Editing a minibinder against a NifU N-terminal domain

The site on this target asks a binder to handle two kinds of chemistry. A largely nonpolar stretch of helices, with leucine, methionine, valine and aromatic side chains, needs to be covered closely. Beside it lies a more polar region around a glutamate, where groups that give up water need hydrogen-bond partners in return.

The target is the NifU N-terminal domain-containing protein of the NIF system for FeS cluster assembly, from unclassified Elusimicrobiota, and the sequence may be just one domain of it. Every structure and every effect described here comes from comparing computed predictions, with nothing measured.

Target sequence: MNNYADEALKRMGVLAGKIEGYEELRKKVIAGLRKNYSDTAIRCFIEKKNYGALPDSDAYARLTGPCGDTMEFYLKVRGGQIKKVSFTTDGCESSVACGQMVSEEITGRSAEEVMELTQKKILAAIGKFPEESFHCALLAVNTAKAAVRNYRERKNDKG

Starting binder, 70 residues: SEERIEELLEKLRKEMGEPYEGYVDVLEEYLETFKKHAKSVIEVFKEFAKERGFDESVLELFEELIEEVA

Structure prediction before any mutation:
Amino acid sequence: MNNYADEALKRMGVLAGKIEGYEELRKKVIAGLRKNYSDTAIRCFIEKKNYGALPDSDAYARLTGPCGDTMEFYLKVRGGQIKKVSFTTDGCESSVACGQMVSEEITGRSAEEVMELTQKKILAAIGKFPEESFHCALLAVNTAKAAVRNYRERKNDKG
Amino acid sequence: SEERIEELLEKLRKEMGEPYEGYVDVLEEYLETFKKHAKSVIEVFKEFAKERGFDESVLELFEELIEEVA
């Protein structure tokens, strides 16, 4: 079933109301996005389930990339594993998609596994994605790693 | 500018009227989501309005919106 983007946009449209002809409108929007994005990427920036600040996080980082985009990651860690992930960005939908994909990839992982994450792995998981946006994947990976490093430093320092 | 975009969306709501205020609400939600692709999204909405017989005054508002997000 390769219609994840279509399903994500259906959920979005339900909130906007019951509009005659909405299904046709939605499908045309999706068709346009598919020129540059995989269905996975589209789902990520539409659903963005992990988007938002997370009070009471155990780990946090904020990085600004060369493009000027800023990304934040918030992590809750329990039993050596990342149990909850949240992120924010002031970047475009490509940055949102990358932050969301990193969030999905690192949930349930150990800190060590997060430190092995790469831009290449994230781009492979996303699929079709514009080359001019590849830097968004690197920013997301580096920000998540920075959050893990900050967590490890604070845990080791005991305060 | 964001203020101009809000202004154009309100004009569209008035010009399109009921029952099409919902279309403009959906457009606004999409523009908040698809910032890099805002132009192509608005083009889809414009063609949809054209198919429903809206006149040139409405279509011109969509063109102004496209210029504002470009």

The binder meets the target through its second and third helices and the loop between them. From helix 2, Y23, V26, E29, Y30 and T33 lie along a target surface that includes L9, M12, A16 and I19. In the loop, F34 sits among target L9, L33, F45 and I46, while the backbone of K35, K36 and H37 hydrogen-bonds to target E93. From helix 3, V44, F45 and F48 cover the region around target L25, and E51 forms a salt bridge with target K28. Each candidate is one edit to the template, meaning the best design so far, and is compared with it.

A quick pass on R52P predicts a large loss of binding. The binder's R52, in helix 3, only grazes target E20 and G21, yet with proline there the binder has no reliable placement on the target. Such light contact hardly explains the loss. Proline lacks a backbone NH and may disrupt the helix that carries the neighboring interface residues. The template keeps R52.

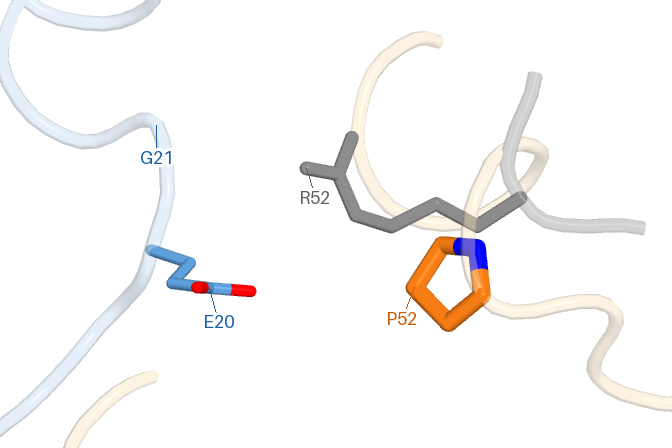
R52P beside target E20 and G21, with the old side chain in gray, the new one in orange and target residues in blue. These views use one predicted model apiece and draw its polar contacts as dashes; the text goes by what most predictions agree on, which may be fewer bonds.

Introducing S40F into the binder increases its predicted affinity for the target. Serine at this helix 3 position makes no consistent contact, whereas phenylalanine rests on target V29 and G32. Glycine has no side chain and leaves an open patch on a helix, which a flat ring plausibly covers while also reaching the valine. S40F goes into the template.

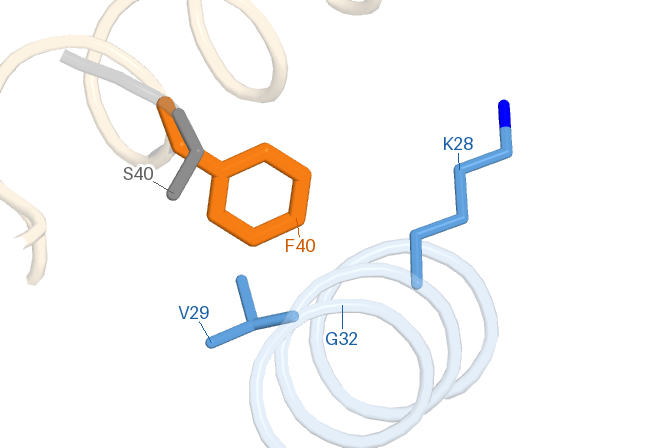
S40F with target K28, V29 and G32.

For K36E, no effect on affinity is expected. The loop lysine lies against target C92, forms a salt bridge with target E132 and hydrogen-bonds to target S133. Glutamate gives up the latter interactions and brings its charge near the like charge of target E93, but it packs against C92 and E93 and hydrogen-bonds to target S94. Binder Y23 also gains a hydrogen bond to the backbone of target E20. The backbone bond from position 36 to E93 survives and may matter more than the side chain's charge. K36 stays.

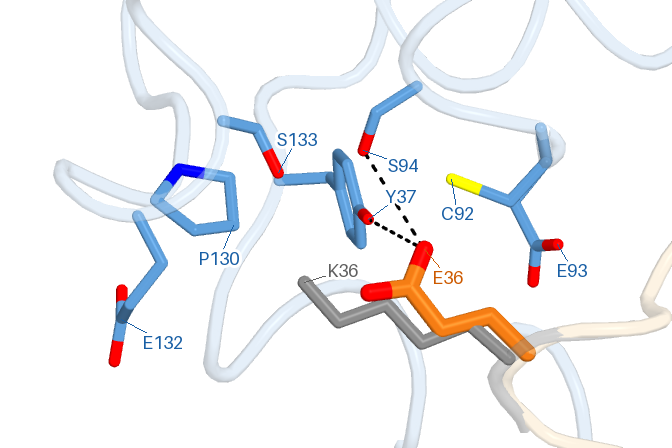
K36E with target C92, E93, S94, E132 and S133.

On a quick pass, F48S seems binding-neutral in the prediction. The helix 3 phenylalanine covers target G21 and L25, and serine touches only L25. Elsewhere, binder Y23 gains packing and a backbone hydrogen bond with target Y22, while binder V26 leaves target A16 and binder Y30 loses its hydrogen bond to target Y22. These shifts may offset one another, or the ring may simply contribute little. The template retains F48.

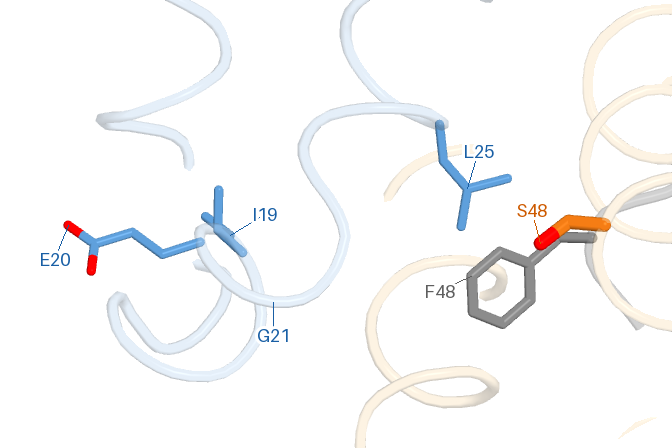
F48S with target I19, E20, G21 and L25.

Introducing Y23L raises the computed affinity. Tyrosine at this helix 2 position lies against target I19 and L25, while leucine contacts target I19 and Y22. At the same time, binder V44 reaches target L25 and binder F48 reaches target I19. The smaller, wholly nonpolar side chain may let both binder helices settle more closely on this hydrophobic patch. Y23L is carried forward alongside S40F.

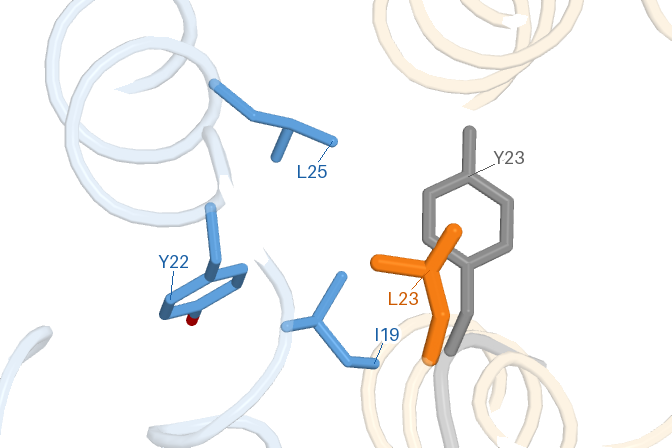
Y23L with target I19, Y22 and L25.

The predicted effect of F34Y on affinity is strongly detrimental. The loop phenylalanine is nested among target L9, L33, F45 and I46, and the tyrosine version yields no dependable bound structure. The only chemical difference is a hydroxyl, which would probably find neither room nor a hydrogen-bond partner among those nonpolar side chains. F34 remains.

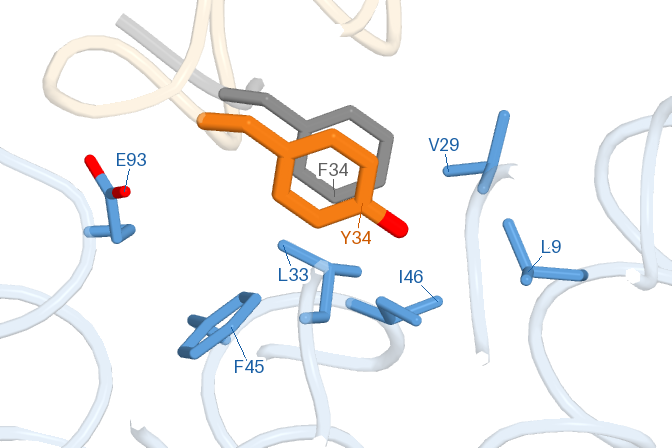
F34Y with target L9, L33, F45 and I46.

A quick look at G22P predicts that it helps binding. The binder's glycine, early in helix 2, scarcely reaches target A16, while the proline ring presses against target L15 and A16. Contacts from binder V26 to target A16 and from binder F48 to target I19 drop away. Proline is often well tolerated near the start of a helix, and here it likely adds nonpolar surface while stiffening a flexible backbone. G22P joins the template.

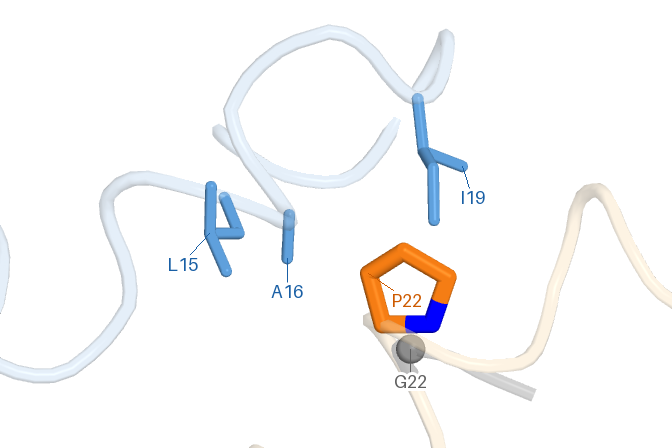
G22P with target L15, A16 and I19.

Putting Y30F into the binder decreases its predicted affinity. Either ring at this helix 2 position packs against target L9, M12 and V29, but only tyrosine can hydrogen-bond to target Y22. With the packing partners unchanged, the missing bond is the likely cost. Unlike the hydroxyl added at binder position 34, this one has an evident partner. Y30 is kept.

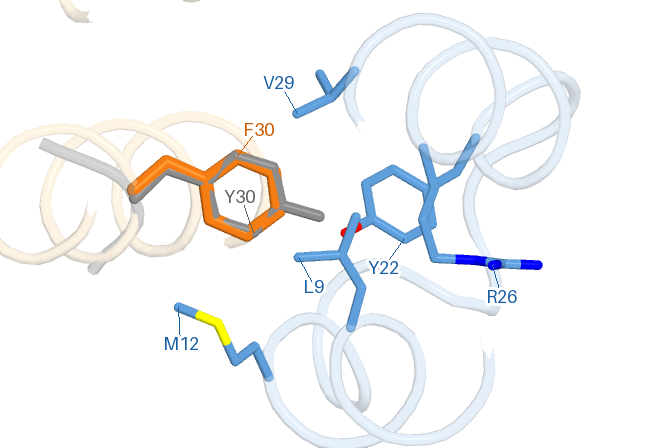
Y30F with target L9, M12, Y22 and V29.

No effect on affinity is expected from E29D. The helix 2 glutamate leans on target M12, which the shorter aspartate only brushes, and binder V26 loses contact with target G13. Since the charge is the same and mainly the reach differs, this packing on the methionine appears to be worth little. The template continues with E29.

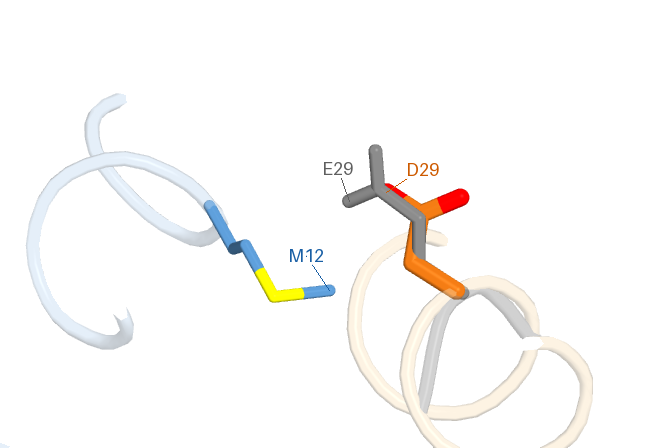
E29D beside target M12.

At a quick pass, V26Y seems to hurt predicted binding badly. In the current template, this helix 2 valine fits against target G13 and Y22. Tyrosine keeps G13, leaves Y22 and extends over target L15 and A16. Binder P22 loses its contact with target A16, although binder L23 picks up target I19. The large ring probably crowds a space suited to a small side chain and competes with the proline for the same surface. V26 stays.

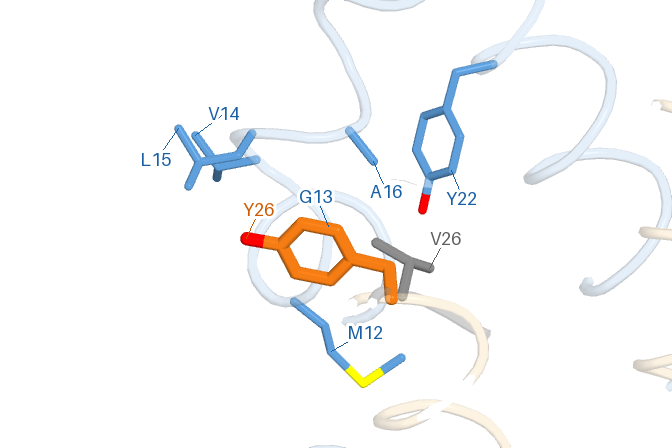
V26Y with target G13, L15, A16 and Y22.

Introducing F34R sharply lowers the modelled affinity. Arginine abandons the phenylalanine's pocket of target L9, L33, F45 and I46 and only skims target D90, G91, C92 and E93. The whole binder shifts, with its Y30 coming off target L9 and M12 and its V26 moving from target G13 to M12. New contacts from binder K35 to target E93 and binder F48 to target I19 do not compensate. Together with F34Y, this suggests a pocket that resists polar groups and helps hold the binder in position. The template keeps F34.

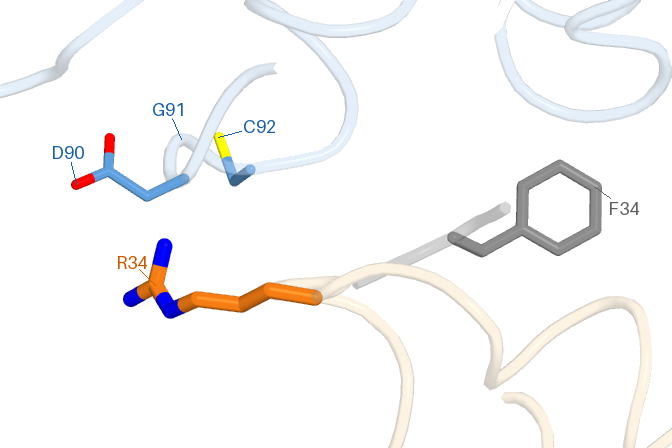
F34R with target D90, G91 and C92, the old binder laid onto the new pose.

For K36E on the current template, the expected effect on affinity is again none. Here the lysine packs against target C92 and bonds through its backbone to target E93. Glutamate preserves both and adds side-chain contact with E93, while binder V26 regains target A16. A charge reversal tolerated in both templates suggests that the sign of the charge matters little here. K36 remains.

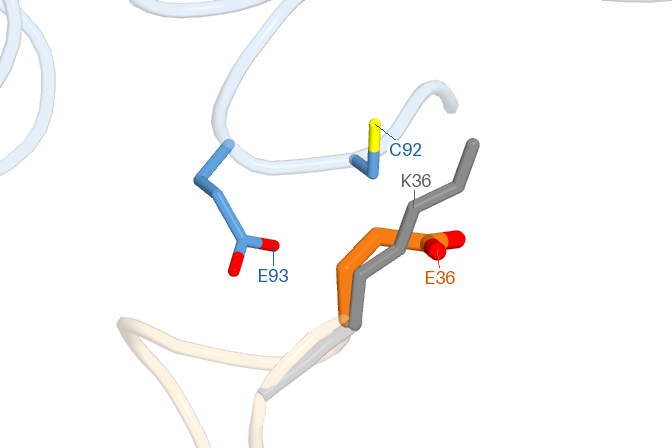
K36E with target C92 and E93.

A quick pass on K36F predicts weaker binding. Phenylalanine keeps the backbone hydrogen bond to target E93 but loses the lysine's packing on target C92, while binder V26 gains target A16. The backbone bond is therefore not the whole story. Lysine and glutamate are both flexible and polar and both reach C92, so a rigid hydrophobic ring may be a poor match for this polar region. The edit is dropped.

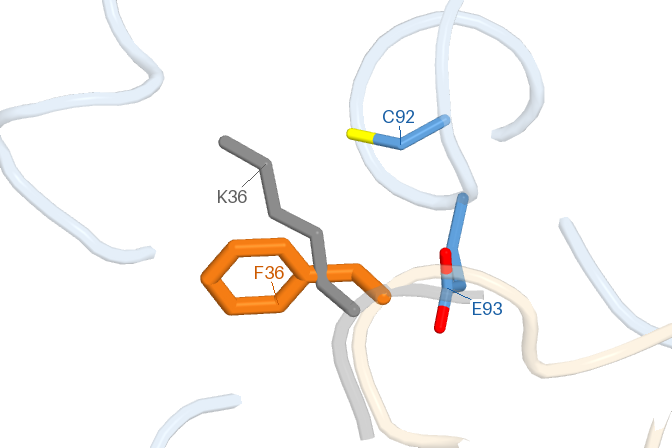
K36F with target C92 and E93.

Introducing V44Q leaves the predicted affinity about where it was. The helix 3 valine touches target L25, K28 and V29, and glutamine retains only V29. The contacts do not explain why that loss costs so little, though binder F45 and F48 also cover target L25. The template holds on to V44.

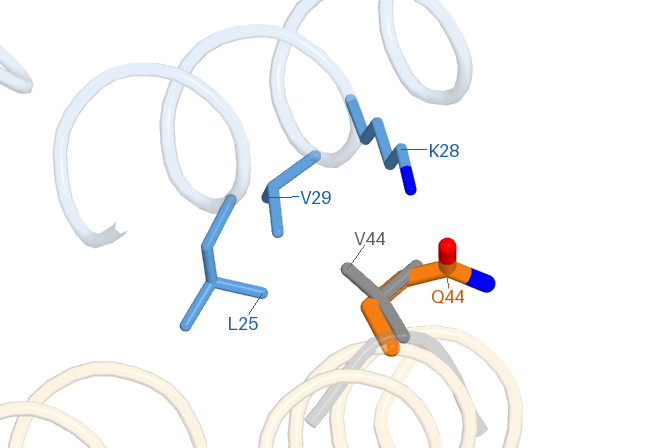
V44Q with target L25, K28 and V29.

The computed effect of F40L on affinity is heavily detrimental. Leucine still lies over target G32 but no longer reaches target V29 as the phenylalanine does, and a new contact between binder F48 and target I19 does not make up for it. Neither serine nor leucine spans both V29 and G32, which suggests that this position needs the reach and flat shape of the ring as well as its hydrophobicity. F40 stays.

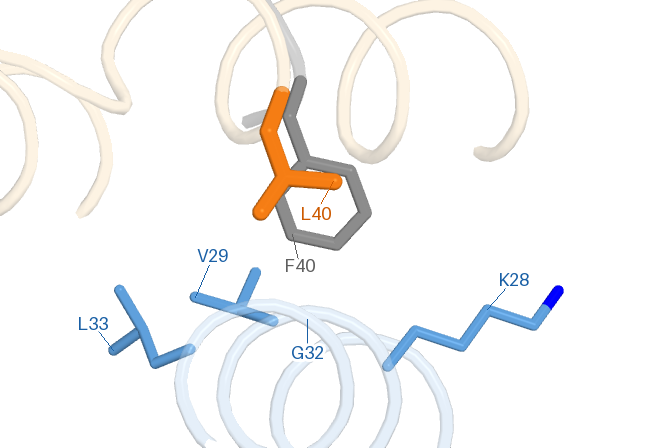
F40L with target K28, V29, G32 and L33.

On a quick pass, E29H is predicted to be binding-neutral. Histidine makes only glancing contact with target M12, where the glutamate packs against it. As aspartate is also tolerated, neither the negative charge nor close contact with the methionine seems necessary at this binder position. E29 is retained.

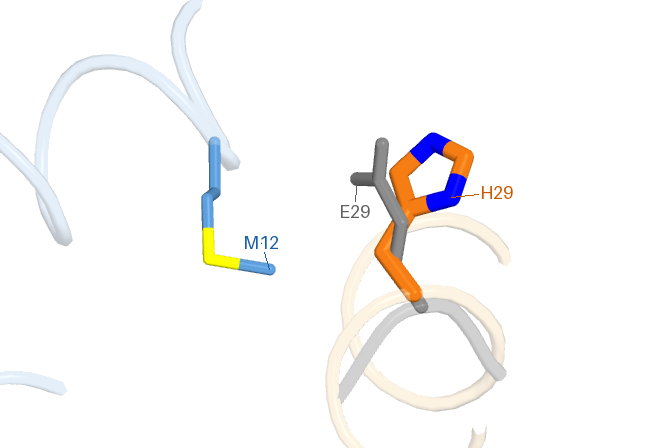
E29H beside target M12.

Introducing T33E greatly decreases the predicted affinity. Threonine, at the end of helix 2, packs against target M12. Glutamate keeps that contact and adds a salt bridge to target K48. Binder K36 also gains packing on target E93 and a hydrogen bond to target S133, while binder V26 loses target G13. These mostly favorable changes do not account for the result. One possibility is that a carboxylate next to the hydrophobic pocket holding binder F34 costs more in lost hydration than the salt bridge returns. T33 stays.

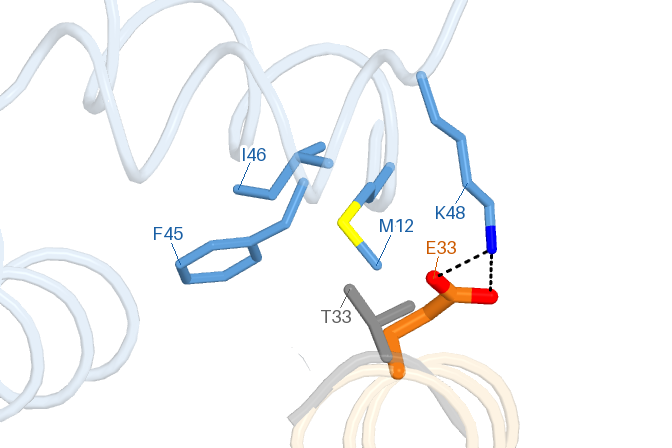
T33E with target M12, F45, I46 and K48.

The best design overall carries G22P, Y23L and S40F. Its predicted binding is far better than that of the starting binder, and its interface is modelled with confidence.

Final binder: SEERIEELLEKLRKEMGEPYEPLVDVLEEYLETFKKHAKFVIEVFKEFAKERGFDESVLELFEELIEEVA

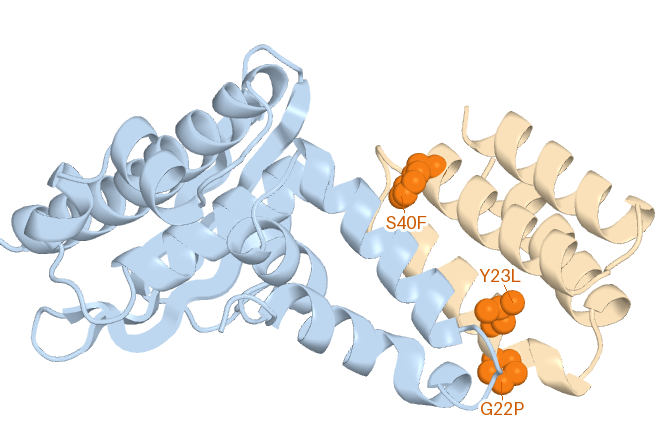
The whole final complex, with the target in pale blue, the binder in pale orange and the side chains that differ from the start as orange spheres.

For this target, the predictions favor a closely fitted nonpolar interface with a few well-placed hydrogen bonds. Phenylalanine is favored at binder position 34, in the pocket of target L9, L33, F45 and I46, and at position 40, across target V29 and G32. Binder position 30 wants tyrosine, whose ring packs on target L9, M12 and V29 while its hydroxyl bonds to target Y22. Early in helix 2, compact nonpolar residues fare best: binder P22 against target L15 and A16, binder L23 against target Y22, and binder V26 against target G13 and Y22.

The favored design also keeps the backbone of binder residues 35 to 37 and the H37 side chain bonded to target E93, with a flexible polar residue of either charge at position 36. Binder positions 29, 44 and 48 tolerate the substitutions tried, without predicted gain. The predictions argue against a hydroxyl or a charge at binder position 34, a bulky ring at 26 or 36, removing the hydroxyl at 30, shrinking the ring at 40 to leucine, glutamate at 33 even with a salt bridge available, and proline at 52 in helix 3.